# Side-chain choices for a minibinder against a GreA/GreB domain protein

The target is a transcription elongation factor GreA/GreB C-terminal domain-containing protein: MNRRTPLDNCREMLVSQLLTLGEEKRTFLDAYFDVRNPERIQLDKQLTAYTDRIEQLLAGPDELLNSVVLIGSQIELEYVDFHTCDTLTVVMPEEANPDEGLISFLSPVGRQLLLGEKGEMRAISTPSGSMRIRIASIGWASQQNIEQEQQPEHLDEPSGNTLQGLSRGGANHAL

The starting design is a 66-residue minibinder: SEDEADPGTPKGKMKRMLRRMIMMLIRKFMKLFYLDLGPKTRAEKIAEGLMILRMIHMAFARLMSL

Folding the sequences together gives this model.
Amino acid sequence: MNRRTPLDNCREMLVSQLLTLGEEKRTFLDAYFDVRNPERIQLDKQLTAYTDRIEQLLAGPDELLNSVVLIGSQIELEYVDFHTCDTLTVVMPEEANPDEGLISFLSPVGRQLLLGEKGEMRAISTPSGSMRIRIASIGWASQQNIEQEQQPEHLDEPSGNTLQGLSRGGANHAL
Amino acid sequence: SEDEADPGTPKGKMKRMLRRMIMMLIRKFMKLFYLDLGPKTRAEKIAEGLMILRMIHMAFARLMSL
């Protein structure tokens, strides 16, 4: 009886990710990593943690769906040391287009952002040290919202207003 | 206080220009480490990354001095 909401599309995407990154995890890993690549073991563990978290989120209320960064999340990322923000969307590797702000969850920063919470500070490695970033907001890019509002074409959907979360450090340098 | 400089003043225009340059440089830096799907080696990325970071810090220091 209820109409579909933008978060219903989010739930459908998460279910699809359970199939691809959970049930078919080996097929996914085989496409991106040789069996002997030590990064494969690390990613395997990360995907297990990610799909476990998705199962918890799917069993919970809608308001928790934007509590952490997921594949498909549109985030506002603050570069704290430089007082500047950017809007990025975390995507599957085949959808990546960094010029349009679509970053692969397999990228070094994408892997650090995954499962991050609103307001968390993270550090990304740089050649001279680190750069501090903060997850200023988490939302979903929703194409049904665009159709619903019938608004003039705008750049993106800057919905995030909430700046809460826990810090998580650590970076992988697979590069 | 100095201001929110008026958008039409030279100081205000300079601040907006510096913020845009910092943003473009940060995106270029992030692209270097996200988009490294190309042939650049780790050493080449480090050298280019250091140069971009230096430019970011210089532009930011200039912005903060305004």

The binder meets the site with two helices and the loop between them. The target offers hydrophobic surface at Y79, F82, I103, V109 and M131, negative charges at D86 and D99, and a turn at P127 and S128. Every structure and outcome here is a computer prediction, not a measurement.

Each mutant is made from the current lead, the best design so far, and compared with it.

## 1. L50I

Can you say whether L50I raises binding? It doesn't; predicted binding is flat. On helix 2, L50 rests against the target's P127 and S128, while isoleucine reaches only P127. The difference in branching seems to matter little, and the starting design remains the current lead.

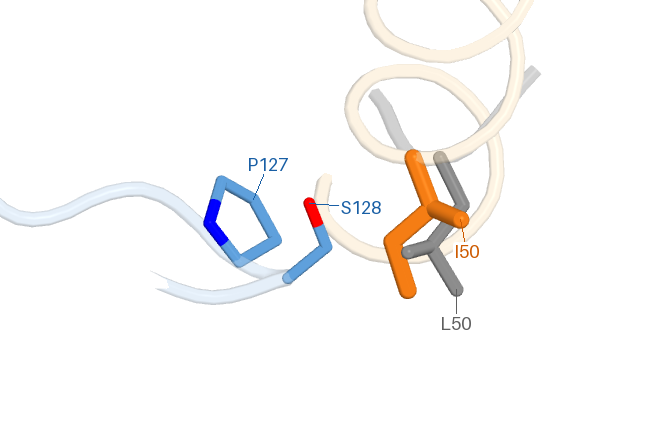
L50I beside target P127 and S128, with the old side chain gray, the new one orange and target residues blue. Here and below, any dashes link polar atoms that lie close in one sampled model; some don't hold up in repeat predictions, and the text doesn't count them.

## 2. L53Y

Should we expect L53Y to boost binding? Yes, a large boost is predicted. On helix 2, leucine touches target T126. Tyrosine instead lies along the target's G129, S130 and M131 and hydrogen bonds to the S130 backbone, and the binder shifts. A flat ring with a polar tip plausibly suits this strand, where glycine leaves the backbone accessible. L53Y is carried forward.

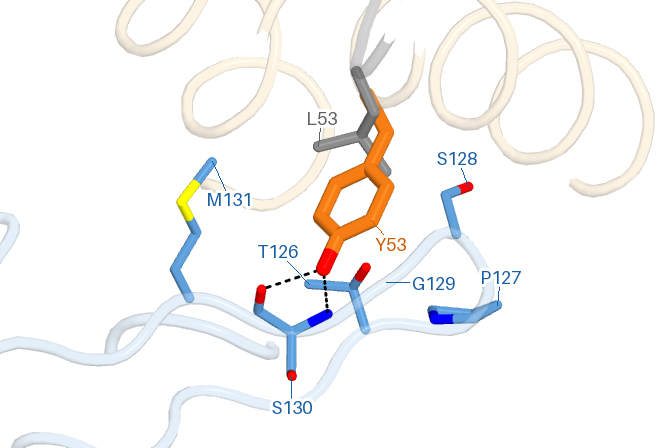
L53Y with target residues T126 through M131.

## 3. I26F and G49N

How would you describe the impact of I26F with G49N? Strongly negative, by prediction. On helix 1, I26 nestles against target Y79, F82 and M131, while G49 on helix 2 grazes target S128. The mutant cannot be placed reliably. Either larger side chain might crowd the interface, and neither is kept.

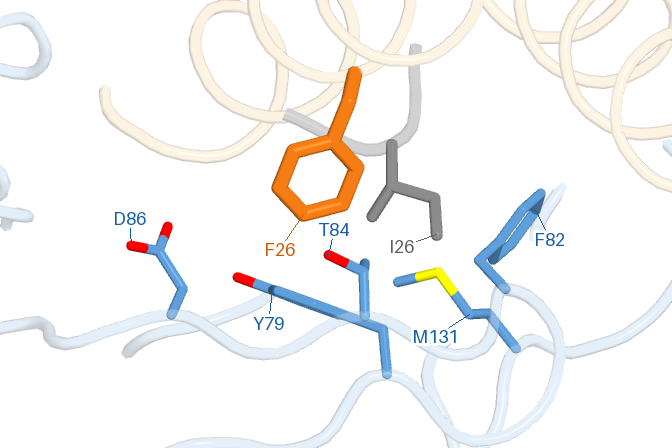
I26F with target Y79, F82, T84, D86 and M131.

## 4. Y53M and F60Y

I would like your view: do Y53M and F60Y make the binder stick better? No, modelled binding is far worse. Methionine keeps target M131 but loses G129, S130 and the backbone hydrogen bond. Further along helix 2, Y60 still touches target F82 and trades packing against target H83 for a hydrogen bond. Losing the tyrosine at 53 is a plausible cause, though the changes are not separated. Both are dropped.

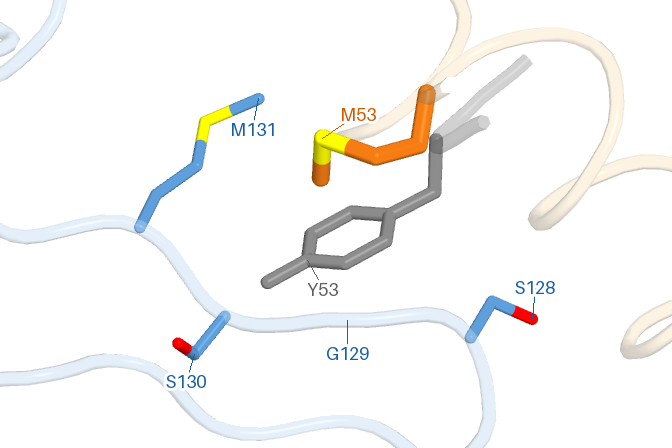
Y53M with target S128, G129, S130 and M131.

## 5. I26W

Could I26W weaken the interaction? Yes, it is predicted to weaken it greatly. No dependable bound arrangement emerges, suggesting that tryptophan's double ring is too bulky for the space isoleucine fills beside target Y79, F82 and M131. I26 stays.

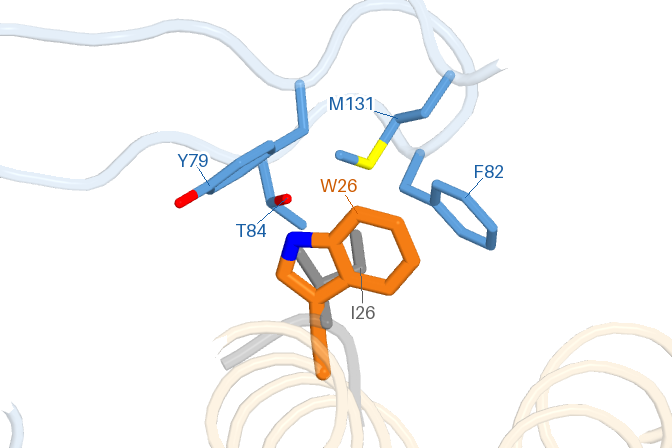
I26W with target Y79, F82, T84 and M131.

## 6. D36F

Is the D36F mutant a stronger binder than the current lead? No, it is computed to be much weaker. In the binder's loop, D36 touches target L106 and hydrogen bonds to the backbone of target S107. Phenylalanine finds no lasting contact, and the binder sits differently. The loop probably cannot seat a large ring here, and the change is discarded.

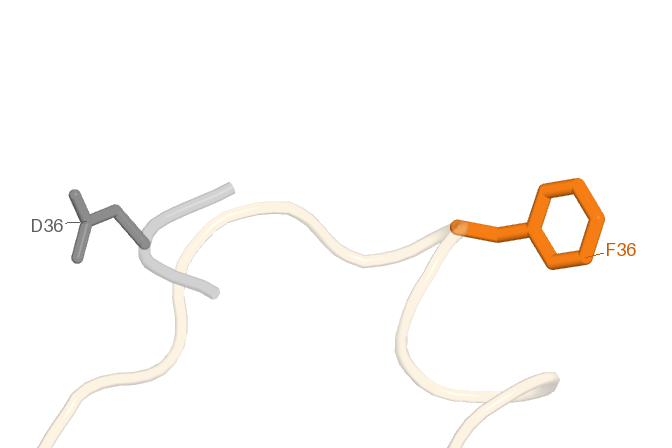
D36F, with no target residue near enough to draw.

## 7. D36P

Can you say whether D36P raises binding? It does, in the prediction. Proline gives up aspartate's hydrogen bond but lies against both L106 and S107 of the target. Elsewhere, the binder's I26 and Y53 lose touch with target M131. Proline is compact and restricts the backbone, so it may hold the loop in a suitable shape where phenylalanine could not. D36P joins L53Y in the current lead.

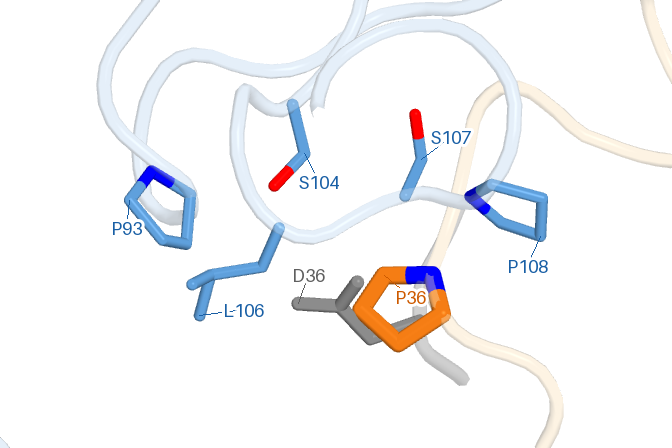
D36P with target P93, S104, L106, S107 and P108.

## 8. G49S and Y53N

Should we expect G49S with Y53N to boost binding? No, expect a steep decline. Where glycine skimmed target S128, serine meets target P127. Asparagine hydrogen bonds to target S128 but lacks tyrosine's contacts with target G129 and S130, and the binder shifts. Removing Y53 again accompanies a large loss, though again with a second change. Neither is kept.

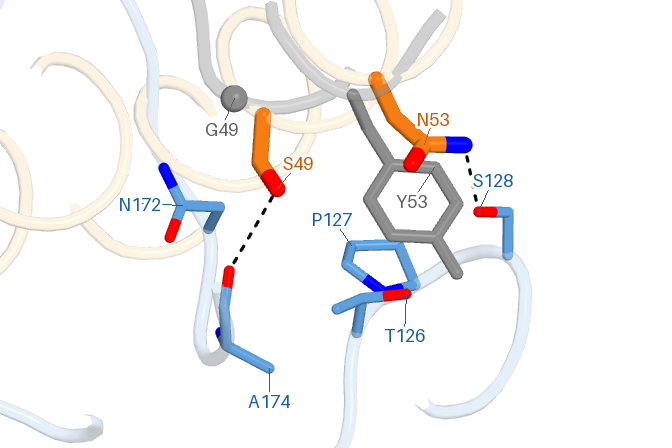
Y53N and G49S with target T126, P127, S128, N172 and A174.

## 9. F33V

How would you describe the impact of F33V on binding? Negative, the prediction says. At the end of helix 1, F33 contacts target P108, T126, P127 and S128, while its backbone hydrogen bonds to target S107 and V109. Valine merely brushes S107. It seems too short to bridge these parts of the site, and F33 stays.

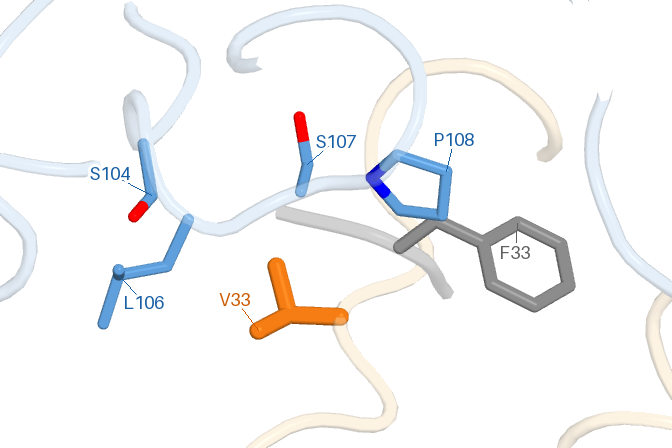
F33V with target S104, L106, S107 and P108.

## 10. M30G and K31M

What is your view: do M30G and K31M make the binder stick better? No, predicted binding is far worse. On helix 1, M30 sits against target Y79, V109 and M131, and K31 forms a salt bridge with target D99. The mutant has no trustworthy placement. Glycine removes hydrophobic bulk and may loosen the helix, while methionine removes the charge. Either could contribute, and both are dropped.

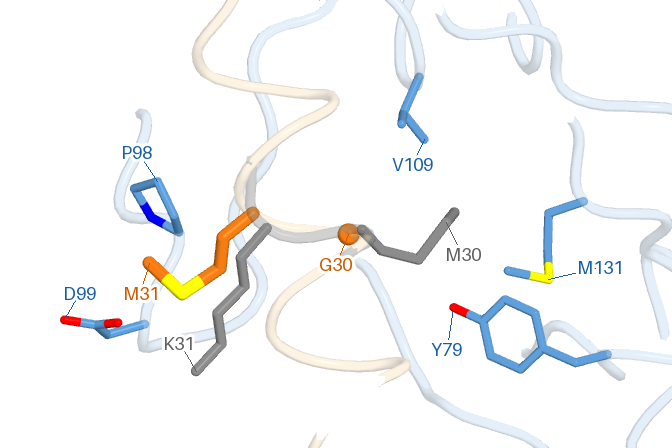
M30G and K31M with target Y79, P98, D99, V109 and M131.

## 11. K31Y

Could K31Y weaken the interaction? Unlikely; it is expected to stay similar. The salt bridge to target D99 goes, but tyrosine lies against target P98, G101 and I103 and hydrogen bonds to the G101 backbone. The new contacts may offset the lost one, so the charge appears replaceable. The current lead keeps K31.

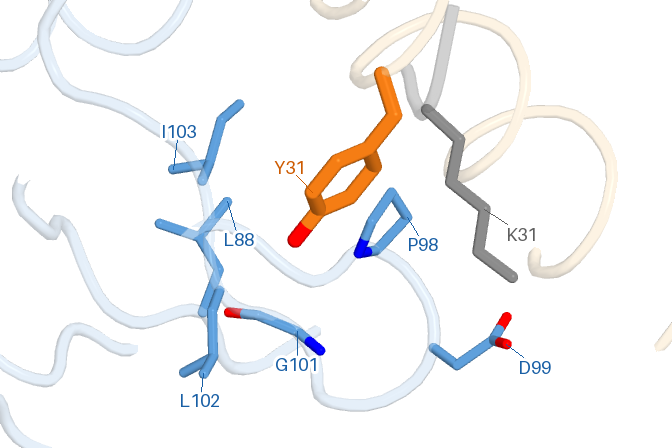
K31Y with target L88, P98, D99, G101, L102 and I103.

## 12. I26Y and I46H

Is the mutant with I26Y and I46H stronger than the current lead? No, it is modelled as much weaker. I26 touches target Y79 and F82, while I46 on helix 2 meets target P127 and hydrogen bonds through its backbone to target S128. With rings at both positions, no convincing complex forms. Crowding at 26 would fit the tryptophan result, but histidine may also cost something. Both isoleucines stay.

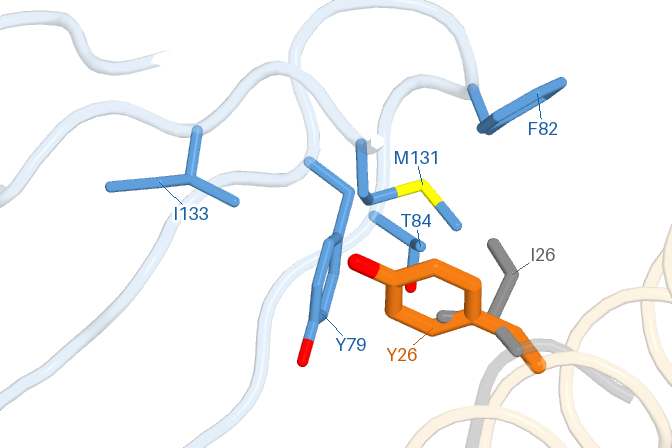
I26Y with target Y79, F82, T84, M131 and I133.

## 13. F29S and K45Q

Can you say whether F29S with K45Q raises binding? It doesn't; computed binding is level. On helix 1, F29 covers target T126, S128, G129 and M131, whereas serine holds no stable contact. Position 45 on helix 2 only skims target S128 either way. The binder shifts, bringing its I22 against target F82 and its R27 against target L88, while other contacts lapse. The contacts do not readily explain why losing the ring is tolerated. The current lead stands.

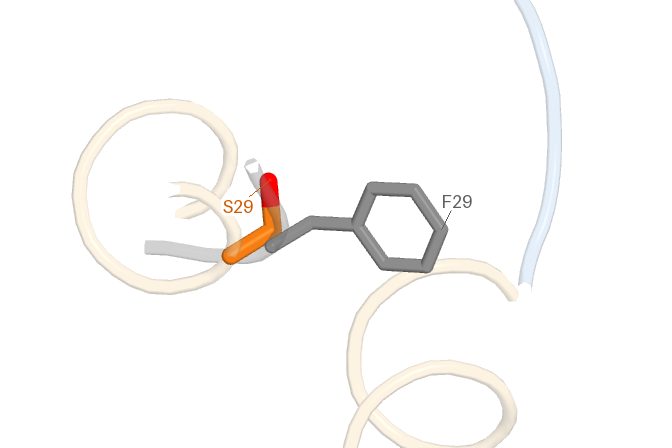
F29S, with no target residue near enough to draw.

## 14. I26F

Should we expect I26F alone to boost binding? No, expect a large decline. Phenylalanine retains target Y79 and F82 and adds M131, but the binder's R27 loses its packing against target D86. The ring may be disturbing its neighbours' fit. I26F is thus damaging even without G49N, and is set aside.

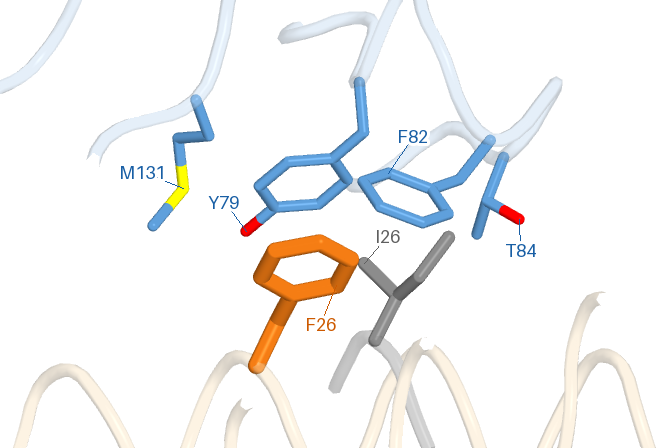
I26F with target Y79, F82, T84 and M131.

## 15. I26L

How would you describe the impact of I26L on predicted binding? Negative, most likely. Leucine also keeps target Y79 and F82 and adds M131, while the binder's F29 loses target G129 and its M30 loses target M131. Leucine and isoleucine are the same size, so the position of the branch appears to matter as well as bulk. I26 stays.

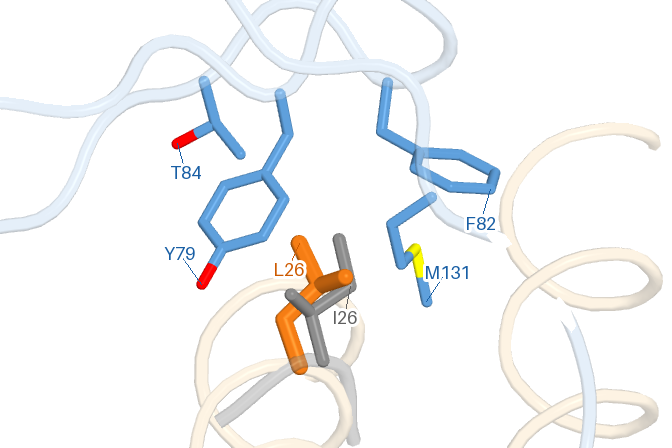
I26L with target Y79, F82, T84 and M131.

## 16. R27W and I56V

In your view, do R27W and I56V make the binder stick better? No, predicted binding falls sharply. On helix 1, R27 lies against target D86 and forms a salt bridge with it; tryptophan makes no persistent contact. The binder sits differently, and position 56 on helix 2 leaves the target's F82 for the target's A59. The lost charge pair, the added bulk or the reduced packing could be responsible. Neither change is kept.

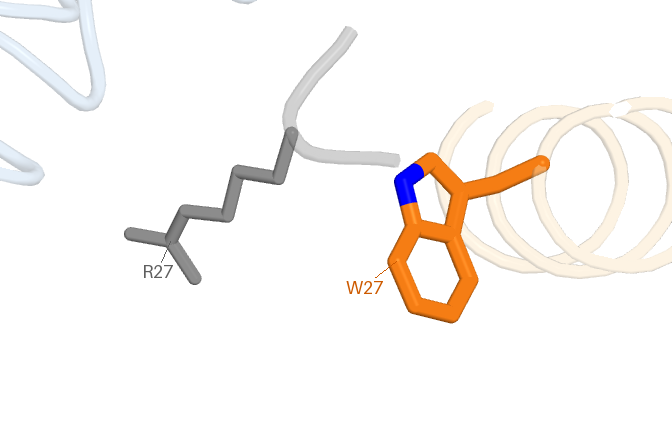
R27W, with no target residue near enough to draw.

## 17. I26R

Could I26R weaken the interaction? Yes, a severe weakening is predicted, and the binder's position becomes uncertain. A long, charged side chain is probably a poor match for the aromatic surface that isoleucine meets at target Y79 and F82. The current lead is unchanged.

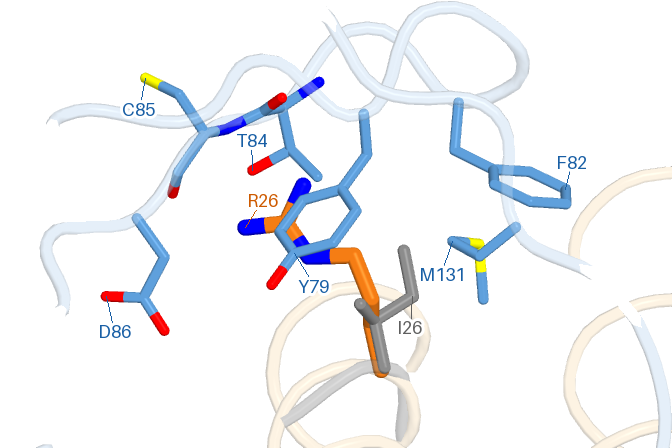
I26R with target Y79, F82, T84, C85, D86 and M131.

## 18. G38D and L50K

Is the mutant with G38D and L50K stronger than the current lead? Yes, it is predicted to be stronger. Binder loop position 38 has no lasting target contact before or after, and lysine at 50 touches target S128 as leucine did. The contacts do not explain the gain, and neither change can be credited alone. Both are carried forward.

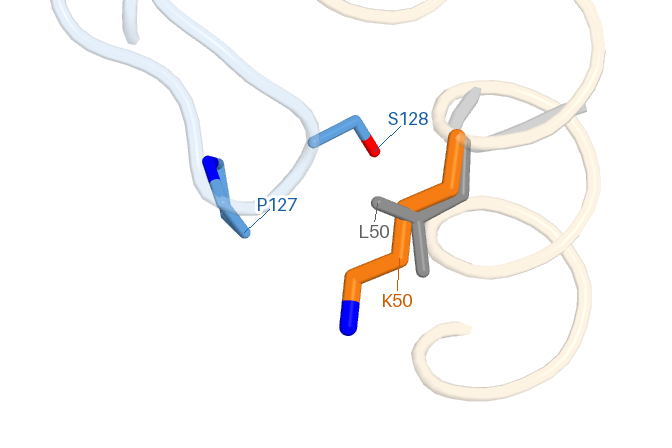
L50K with target P127 and S128.

## The best design and what the target wants

The best design combines D36P, G38D, L50K and L53Y. It is predicted to bind far better than the start, with a confidently modelled interface.

Its sequence is: SEDEADPGTPKGKMKRMLRRMIMMLIRKFMKLFYLPLDPKTRAEKIAEGKMIYRMIHMAFARLMSL

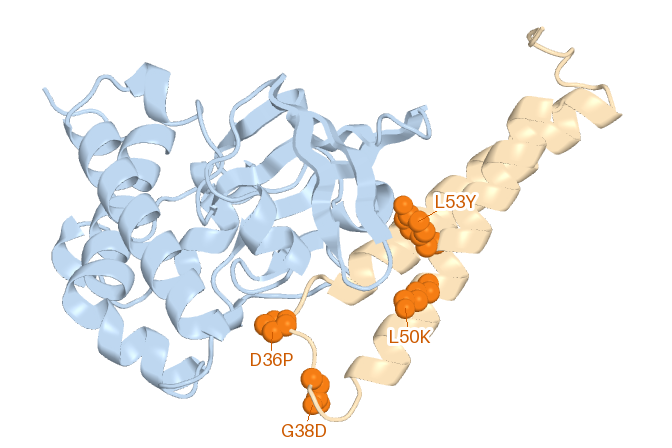
The final complex, with the target pale blue, the binder pale orange and side chains that differ from the start as orange spheres.

On helix 1, the predictions favor isoleucine at 26 against target Y79 and F82, and phenylalanine at 33 between target P108 and the P127 turn. They also support keeping arginine at 27 for target D86 and methionine at 30 for target Y79, V109 and M131, though those were changed only in pairs. Position 31 accepts lysine or tyrosine, and F29 seems less important than its contacts suggest.

In the binder's loop, they favor proline at 36 against target L106 and S107. Nearby, the binder's Y34 makes extensive contacts but was never varied.

On helix 2, they favor tyrosine at 53, reaching the backbone of target S130; this gives the largest predicted gain. Lysine at 50 is favored together with aspartate at loop position 38, while the binder's I56, H57 and F60 cover target F82.

The predictions argue against aromatic rings, arginine or even leucine at 26, valine at 33 and phenylalanine at 36, and probably against giving up the tyrosine at 53.